# Mutating an antibody Fv against a YcfA-like protein

Our starting design is an antibody Fv that sits across the helices and a neighboring loop of a YcfA-like protein from Bacillota. Every structure and binding outcome here comes from a predictive model, not from measurement.

The target, possibly one domain of the protein: MLLGKWDKLIRDILSENKNLRFDDLSKALIKMGYKEYQPKSGGSHYTYRKEKCMPITLPKQQPMNKAYIELVSNAVKQYLETEG

The starting Fv, numbered sequentially along each chain: VH: DVQLQESGPSLVKPSQTLSLTCSVTGDSIDSGFWSWIRKFPGNRLEYMGYVYYGGNTNYNPSLKSRISITRDTSKNQYYLDLNSVTTEDTATYYCANNSFEYWGQGTLVTVSA VL: DIVLTQSPATLSVTPGNSVSLSCRASQSVYIVLHWYQQKSHESPRLLIKYGDILNSGIPSRFSGSGSGTDFTLSINSVETEDFGMYFCQQTLRGRITFGGGTKLEIK

Here is the predicted structure of the unmutated complex.
Amino acid sequence: MLLGKWDKLIRDILSENKNLRFDDLSKALIKMGYKEYQPKSGGSHYTYRKEKCMPITLPKQQPMNKAYIELVSNAVKQYLETEG
Amino acid sequence: DVQLQESGPSLVKPSQTLSLTCSVTGDSIDSGFWSWIRKFPGNRLEYMGYVYYGGNTNYNPSLKSRISITRDTSKNQYYLDLNSVTTEDTATYYCANNSFEYWGQGTLVTVSA
Amino acid sequence: DIVLTQSPATLSVTPGNSVSLSCRASQSVYIVLHWYQQKSHESPRLLIKYGDILNSGIPSRFSGSGSGTDFTLSINSVETEDFGMYFCQQTLRGRITFGGGTKLEIK
Repeated sequence: MLLGKWDKLIRDILSENKNLRFDDLSKALIKMGYKEYQPKSGGSHYTYRKEKCMPITLPKQQPMNKAYIELVSNAVKQYLETEG
Repeated sequence: DVQLQESGPSLVKPSQTLSLTCSVTGDSIDSGFWSWIRKFPGNRLEYMGYVYYGGNTNYNPSLKSRISITRDTSKNQYYLDLNSVTTEDTATYYCANNSFEYWGQGTLVTVSA
Repeated sequence: DIVLTQSPATLSVTPGNSVSLSCRASQSVYIVLHWYQQKSHESPRLLIKYGDILNSGIPSRFSGSGSGTDFTLSINSVETEDFGMYFCQQTLRGRITFGGGTKLEIK
């Protein structure tokens, strides 16, 4: 059994749990060192950027489309394999 | 459906550079990690390194002075160069994607005088 | 480097029985431990990722457990197609290493 909220979030993202919310994904990206950029022109998509990482764009939506969960899952894999 | 395939010479002489190509279909190599692994006689697997976003790399420290992994995103290919090979570099070489869910078929490279 | 020690080196089993294969790491790898099957003349096949996540398309008779330094691959009711080599791999912080393997063979 994993300890702590971070460990549970990591496992949920790696298993691509379909119940993940925008706030879960955003929190994970920020904790992994991505900077969040809000849409400035009234859009609904948030951009996450980190050096040596592909930028990730997430819409604030529920339910979260599986494709976005997959993008963040790949970011978690990169984090664990390079920094974690 | 992702497919990876290794190509290159099956025989290389000692002191030369071993050069292999991995051709990828069904996914873009622009993102994710793209790896090289080798299997020695006797079933020992060794991770060699990977290339990822922006052309950044991570190499096995034991190979760091001899290895180069590069990519060409326009061809959706990535490459292994291993310099100054010896007979101890004889192995089956595999390419694989970042989840290691998809592997190439492997290519046997023999290093022999 | 993180050494992965797999035991036993060889495991003989009669089809229908259940087995467990061990992988021990020389230091904690958190949950970043994966299991592969490799049959003769084939590429490795990913079975379990991140300790206990079953890879897509892998039969449910395969399961993984453990975290930190002690990991187990379990096969419930071994089938004839399961014989071959099994490798563990850790991928934590770019220090990717493989275990020496366990050969699963028919008794």

The light chain covers the target's helical surface from Asp7 to Ser15 and around Lys77 and Leu80, and its CDR-L3 hydrogen-bonds to the backbone near the target's C-terminus. The heavy chain meets the target's Lys52–Met54 loop, along with Gln78, Glu81 and Thr82.

## Heavy-chain N98Q and light-chain D52Y

We begin with heavy-chain N98Q and light-chain D52Y, and predicted affinity is higher. In CDR-L2, Asp52 forms a salt bridge with the target's Arg11, whereas Tyr52 lies against that arginine and hydrogen-bonds to its backbone. In CDR-H3, Asn98 only grazes the target's Glu81, and the longer Gln98 also brushes Asn74, Lys77 and Gln78. Broader coverage may outweigh the lost charge pair, though either mutation could be responsible. This variant becomes the current lead.

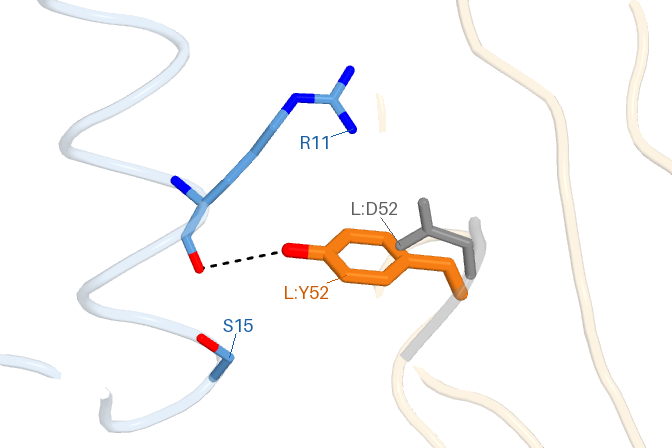
Light-chain D52Y beside target Arg11 and Ser15, with the old side chain gray, the new one orange and target residues blue. Only one of the repeated predictions is pictured each time, with dashes for its possible hydrogen bonds; a bond that most other predictions lack is treated as absent in the text.

## Heavy-chain Y52L and light-chain R93T

Heavy-chain Y52L with light-chain R93T is strongly disfavored by the calculation. In the lead, heavy-chain Tyr52 hardly reaches the target, while light-chain Arg93 rests on the target's Glu83 and Gly84 and hydrogen-bonds to the backbone of Leu80 and Gly84. Short, branched threonine may suit that spot poorly, but the variant has no reliable pose to inspect. The lead stands.

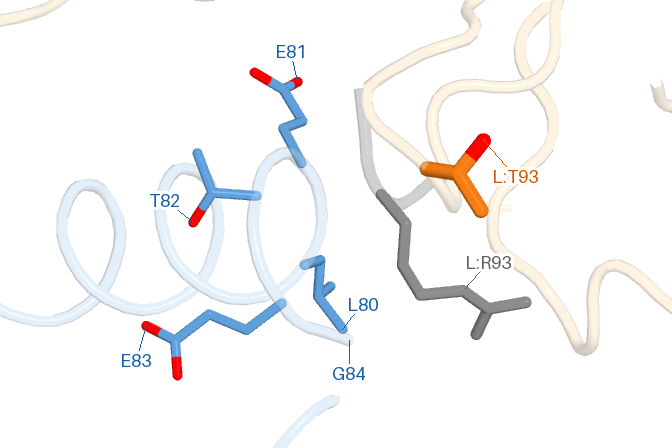
Light-chain R93T, overlaid on the lead's pose, near target Leu80 through Gly84.

## Heavy-chain Y53I and light-chain Y50G

Combining heavy-chain Y53I with light-chain Y50G gives what is expected to be a much weaker binder. Heavy-chain Tyr53 covers the target's Lys52, Cys53 and Met54, and light-chain Tyr50 lies against Leu14 and Lys77. Losing both rings probably strips away much buried surface, although the model cannot place this variant with confidence. We keep neither mutation.

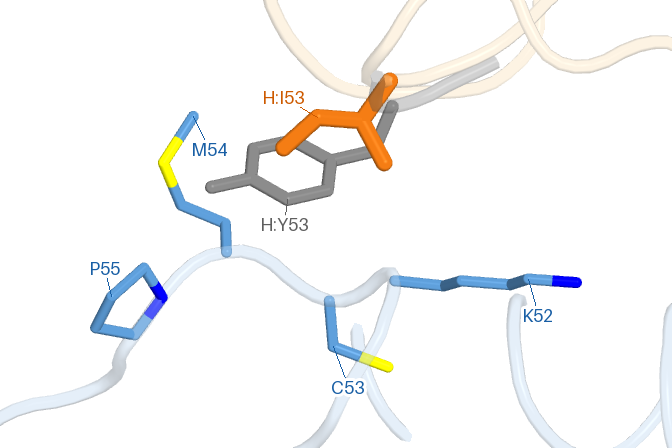
Heavy-chain Y53I, overlaid on the lead's pose, beside target Lys52 through Pro55.

## Heavy-chain Y50V and light-chain Y30P

With heavy-chain Y50V and light-chain Y30P, the Fv is predicted to bind far worse. Heavy-chain Tyr50 hydrogen-bonds to the backbone of the target's Glu81. Light-chain Tyr30, in CDR-L1, hydrogen-bonds to Asp7 and nestles against Asp7, Ile10 and Leu80. Neither replacement has a hydroxyl or holds a lasting contact, and light-chain contacts with target Lys77 and Gly84 also suffer. The lead is unchanged.

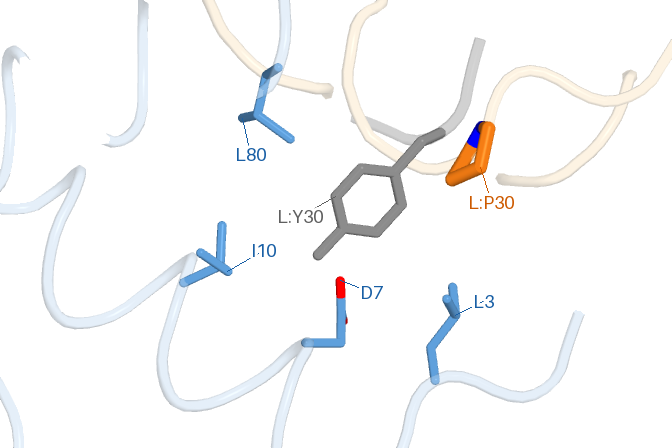
Light-chain Y30P with target Leu3, Asp7, Ile10 and Leu80.

## Heavy-chain S31R and light-chain L92Y

Next come heavy-chain S31R and light-chain L92Y, which the calculation favors. Heavy-chain Arg31 touches the target's Met54, just as serine does. Light-chain Leu92 only skims the target's Leu80 and Gly84, but Tyr92 settles against Gly84, and neighboring Arg93 gains a hydrogen bond to the backbone of Glu83. The ring may steady the target's tail, though we cannot separate the two mutations. Both carry forward into the new lead.

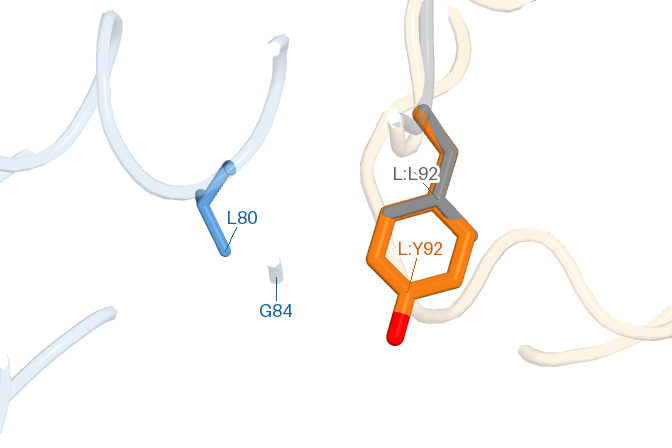
Light-chain L92Y near target Leu80 and Gly84.

## Heavy-chain F33L and light-chain G94N

Heavy-chain F33L plus light-chain G94N leaves predicted affinity about the same. The smaller heavy-chain Leu33 still meets the target's Gln78 and Glu81 but loses Thr82. Light-chain Asn94 retains glycine's backbone bond to Glu81, while contacting Thr82 and hydrogen-bonding to its backbone. Perhaps one chain recovers what the other gives up. We stay with the lead.

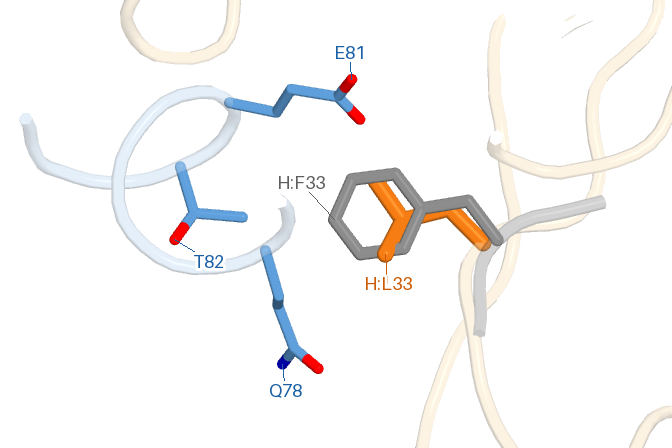
Heavy-chain F33L beside target Gln78, Glu81 and Thr82.

## Heavy-chain Y52L and light-chain R93K

Pair heavy-chain Y52L with light-chain R93K, and predicted binding is essentially unchanged. Heavy-chain Leu52 now rests on the target's Gln78, which heavy-chain Phe33 releases. Light-chain Lys93 keeps the backbone bond to Leu80 and lies along Glu83 and Gly84, without arginine's hydrogen bonds to them. A long, positive side chain seems sufficient by this acidic tail. The lead stays, and since Y52L is tolerated here, R93T looks the likelier cause of the earlier drop.

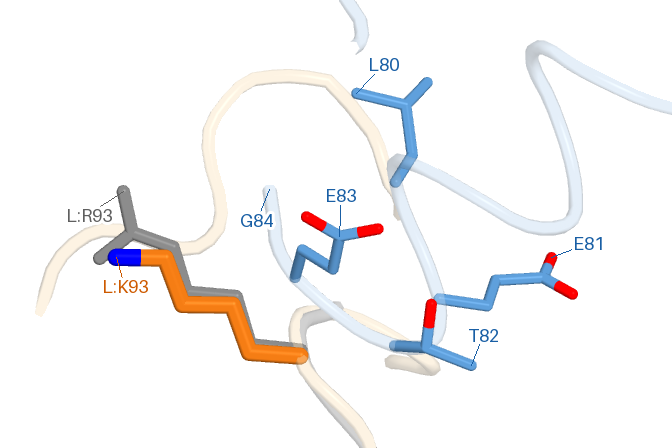
Light-chain R93K alongside target Leu80 through Gly84.

## Heavy-chain Y52S and light-chain R93N

For heavy-chain Y52S with light-chain R93N, predicted affinity is lower. Heavy-chain Ser52 has no stable contact, and adjacent Tyr53 loses the target's Lys52. Light-chain Asn93 preserves only the backbone bond to Leu80, apparently lacking the reach for Glu83 and Gly84. Either shortening could matter, and both are set aside.

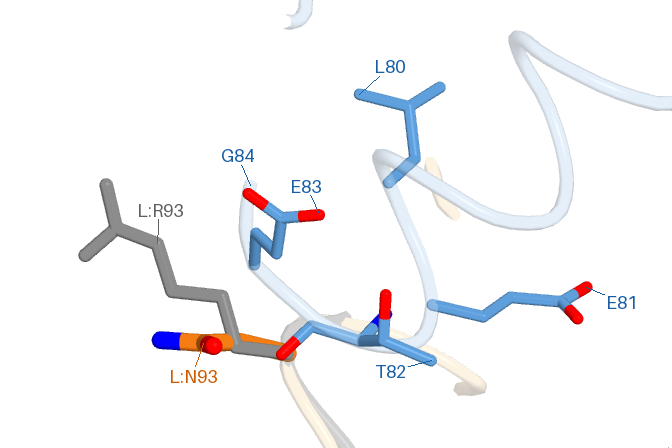
Light-chain R93N with target Leu80 through Gly84.

## Light-chain Y30W and Y52D

The calculation disfavors light-chain Y30W together with Y52D. Trp30 still covers the target's Asp7, Ile10 and Leu80, but without the hydrogen bond to Asp7. Asp52 restores the salt bridge to Arg11, giving up the tyrosine's packing there and the hydrogen bond it makes to Ser15 in this lead. Light-chain Arg93 also loses its packing against Glu83. The charge pair appears not to repay these losses, so both tyrosines remain.

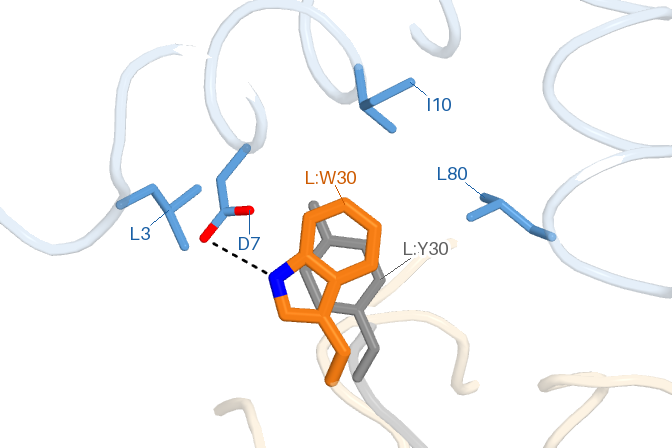
Light-chain Y30W among target Leu3, Asp7, Ile10 and Leu80.

## Light-chain Y30L and Y92L

Light-chain Y30L and Y92L yield a variant predicted to bind much worse. Leu30 leaves the target's Asp7, Ile10 and Leu80 and merely brushes Gly84, while Leu92 trades packing on Gly84 for glancing contact with Leu80 and Glu81. Earlier leads carry Leu92, so I suspect position 30 matters more, and that hydrophobicity alone is insufficient there. The lead holds.

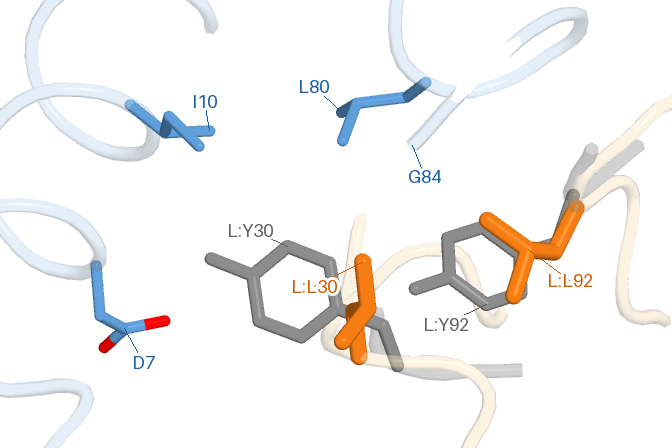
Light-chain Y30L and Y92L with target Asp7, Ile10, Leu80 and Gly84.

## Heavy-chain Y52F and light-chain Y30V

With heavy-chain Y52F and light-chain Y30V, predicted affinity falls sharply. Heavy-chain Phe52 grazes the target's Lys52 and Gln78 just as tyrosine does, but light-chain Val30 sustains none of Tyr30's contacts. That points again to position 30, where valine is probably too small. Neither mutation is adopted.

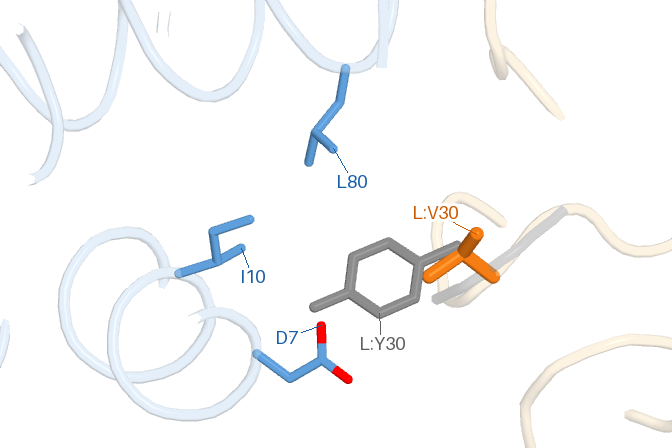
Light-chain Y30V near target Asp7, Ile10 and Leu80.

## Heavy-chain R31S and light-chain I53V

The variant with heavy-chain R31S and light-chain I53V is expected to be a weaker binder. Heavy-chain Ser31 still touches the target's Met54, so contacts reveal no cost there. Light-chain Val53, one carbon smaller than isoleucine, loses Leu14 and Ser15, suggesting that this site needs reach. We retain the lead.

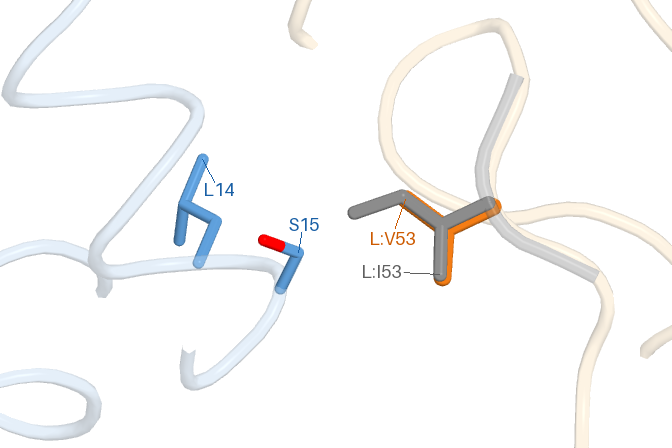
Light-chain I53V opposite target Leu14 and Ser15.

## Light-chain L33F and R93G

Light-chain L33F with R93G is predicted to bind worse. Position 33 makes no consistent target contact with either residue, so any effect would be indirect. Gly93 keeps the backbone bond to the target's Leu80 but has no side chain for Glu83 and Gly84, a plausible source of the decline. The lead remains.

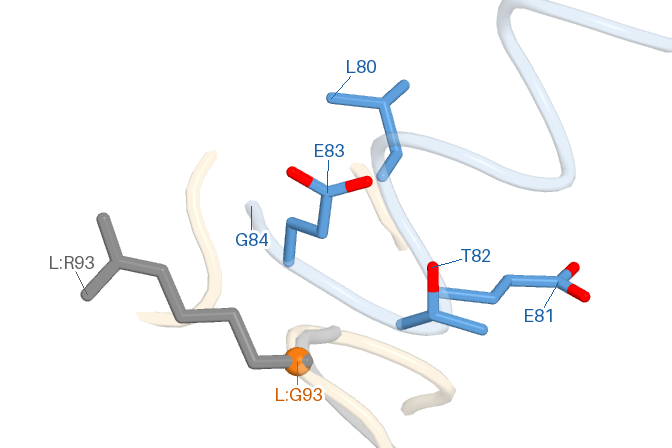
Light-chain R93G beside target Leu80 through Gly84.

## Heavy-chain Y53F and light-chain I53F

Heavy-chain Y53F and light-chain I53F make little difference to predicted affinity. The heavy-chain phenylalanine still covers the target's Lys52, Cys53 and Met54, so the hydroxyl seems dispensable. The light-chain phenylalanine takes over isoleucine's contacts with Leu14 and Ser15. The lead is not replaced.

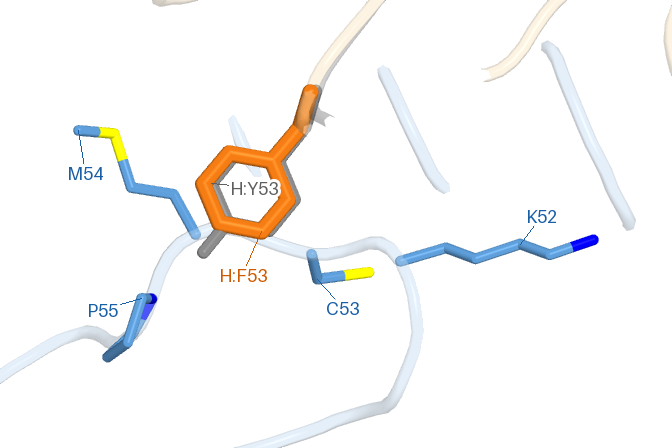
Heavy-chain Y53F against target Lys52 through Pro55.

## Light-chain Y30R and R93K

Light-chain Y30R combined with R93K is disfavored by the calculation. Arg30 forms a salt bridge with the target's Asp7 and hydrogen-bonds to the backbone of Gly84, but abandons Ile10 and Leu80, and light-chain Ile31 loses Arg11. Lys93 again keeps its packing without the hydrogen bonds to Glu83 and Gly84. Since R93K is tolerated alongside heavy-chain Y52L, the missing ring is the likelier problem. We keep the lead.

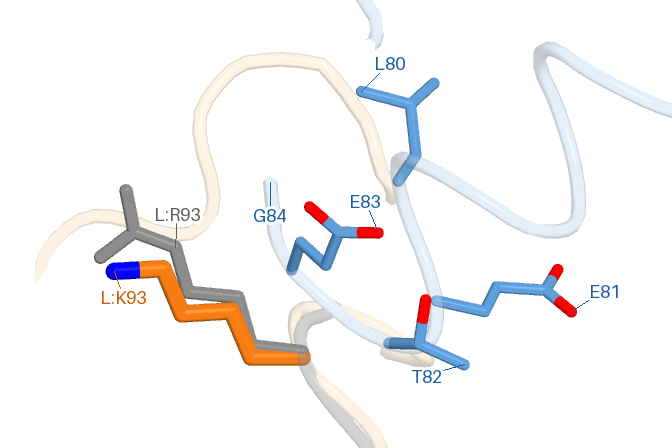
Light-chain R93K next to target Leu80 through Gly84.

## The resulting design

The best design overall carries heavy-chain S31R and N98Q with light-chain D52Y and L92Y. It is predicted to bind better than the start, with moderate confidence in the modelled interface.

Its sequence: VH: DVQLQESGPSLVKPSQTLSLTCSVTGDSIDRGFWSWIRKFPGNRLEYMGYVYYGGNTNYNPSLKSRISITRDTSKNQYYLDLNSVTTEDTATYYCANQSFEYWGQGTLVTVSA VL: DIVLTQSPATLSVTPGNSVSLSCRASQSVYIVLHWYQQKSHESPRLLIKYGYILNSGIPSRFSGSGSGTDFTLSINSVETEDFGMYFCQQTYRGRITFGGGTKLEIK

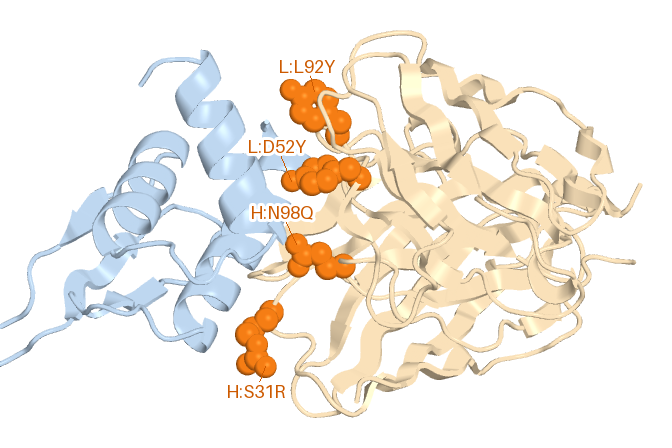
The whole final complex, with the target pale blue, the binder pale orange and side chains that differ from the start as orange spheres.

## What this target wants

Because mutations come in pairs, preferences at single positions are inferences. The predictions most consistently favor tyrosine at light-chain 30, offering a ring for the target's Ile10 and Leu80 and a hydroxyl for Asp7. They also favor a long, positive side chain at light-chain 93, tyrosines at light-chain 52 and 92, and a hydrophobic residue at least as large as isoleucine at light-chain 53.

Favored designs keep an aromatic ring at heavy-chain 53 over the target's Lys52–Met54 loop, tyrosine at position 50 of both chains, and CDR-L3's backbone bonds to Leu80 and Glu81. The predictions argue against shrinking these side chains, or trading their packing for a salt bridge to the target's Asp7 or Arg11.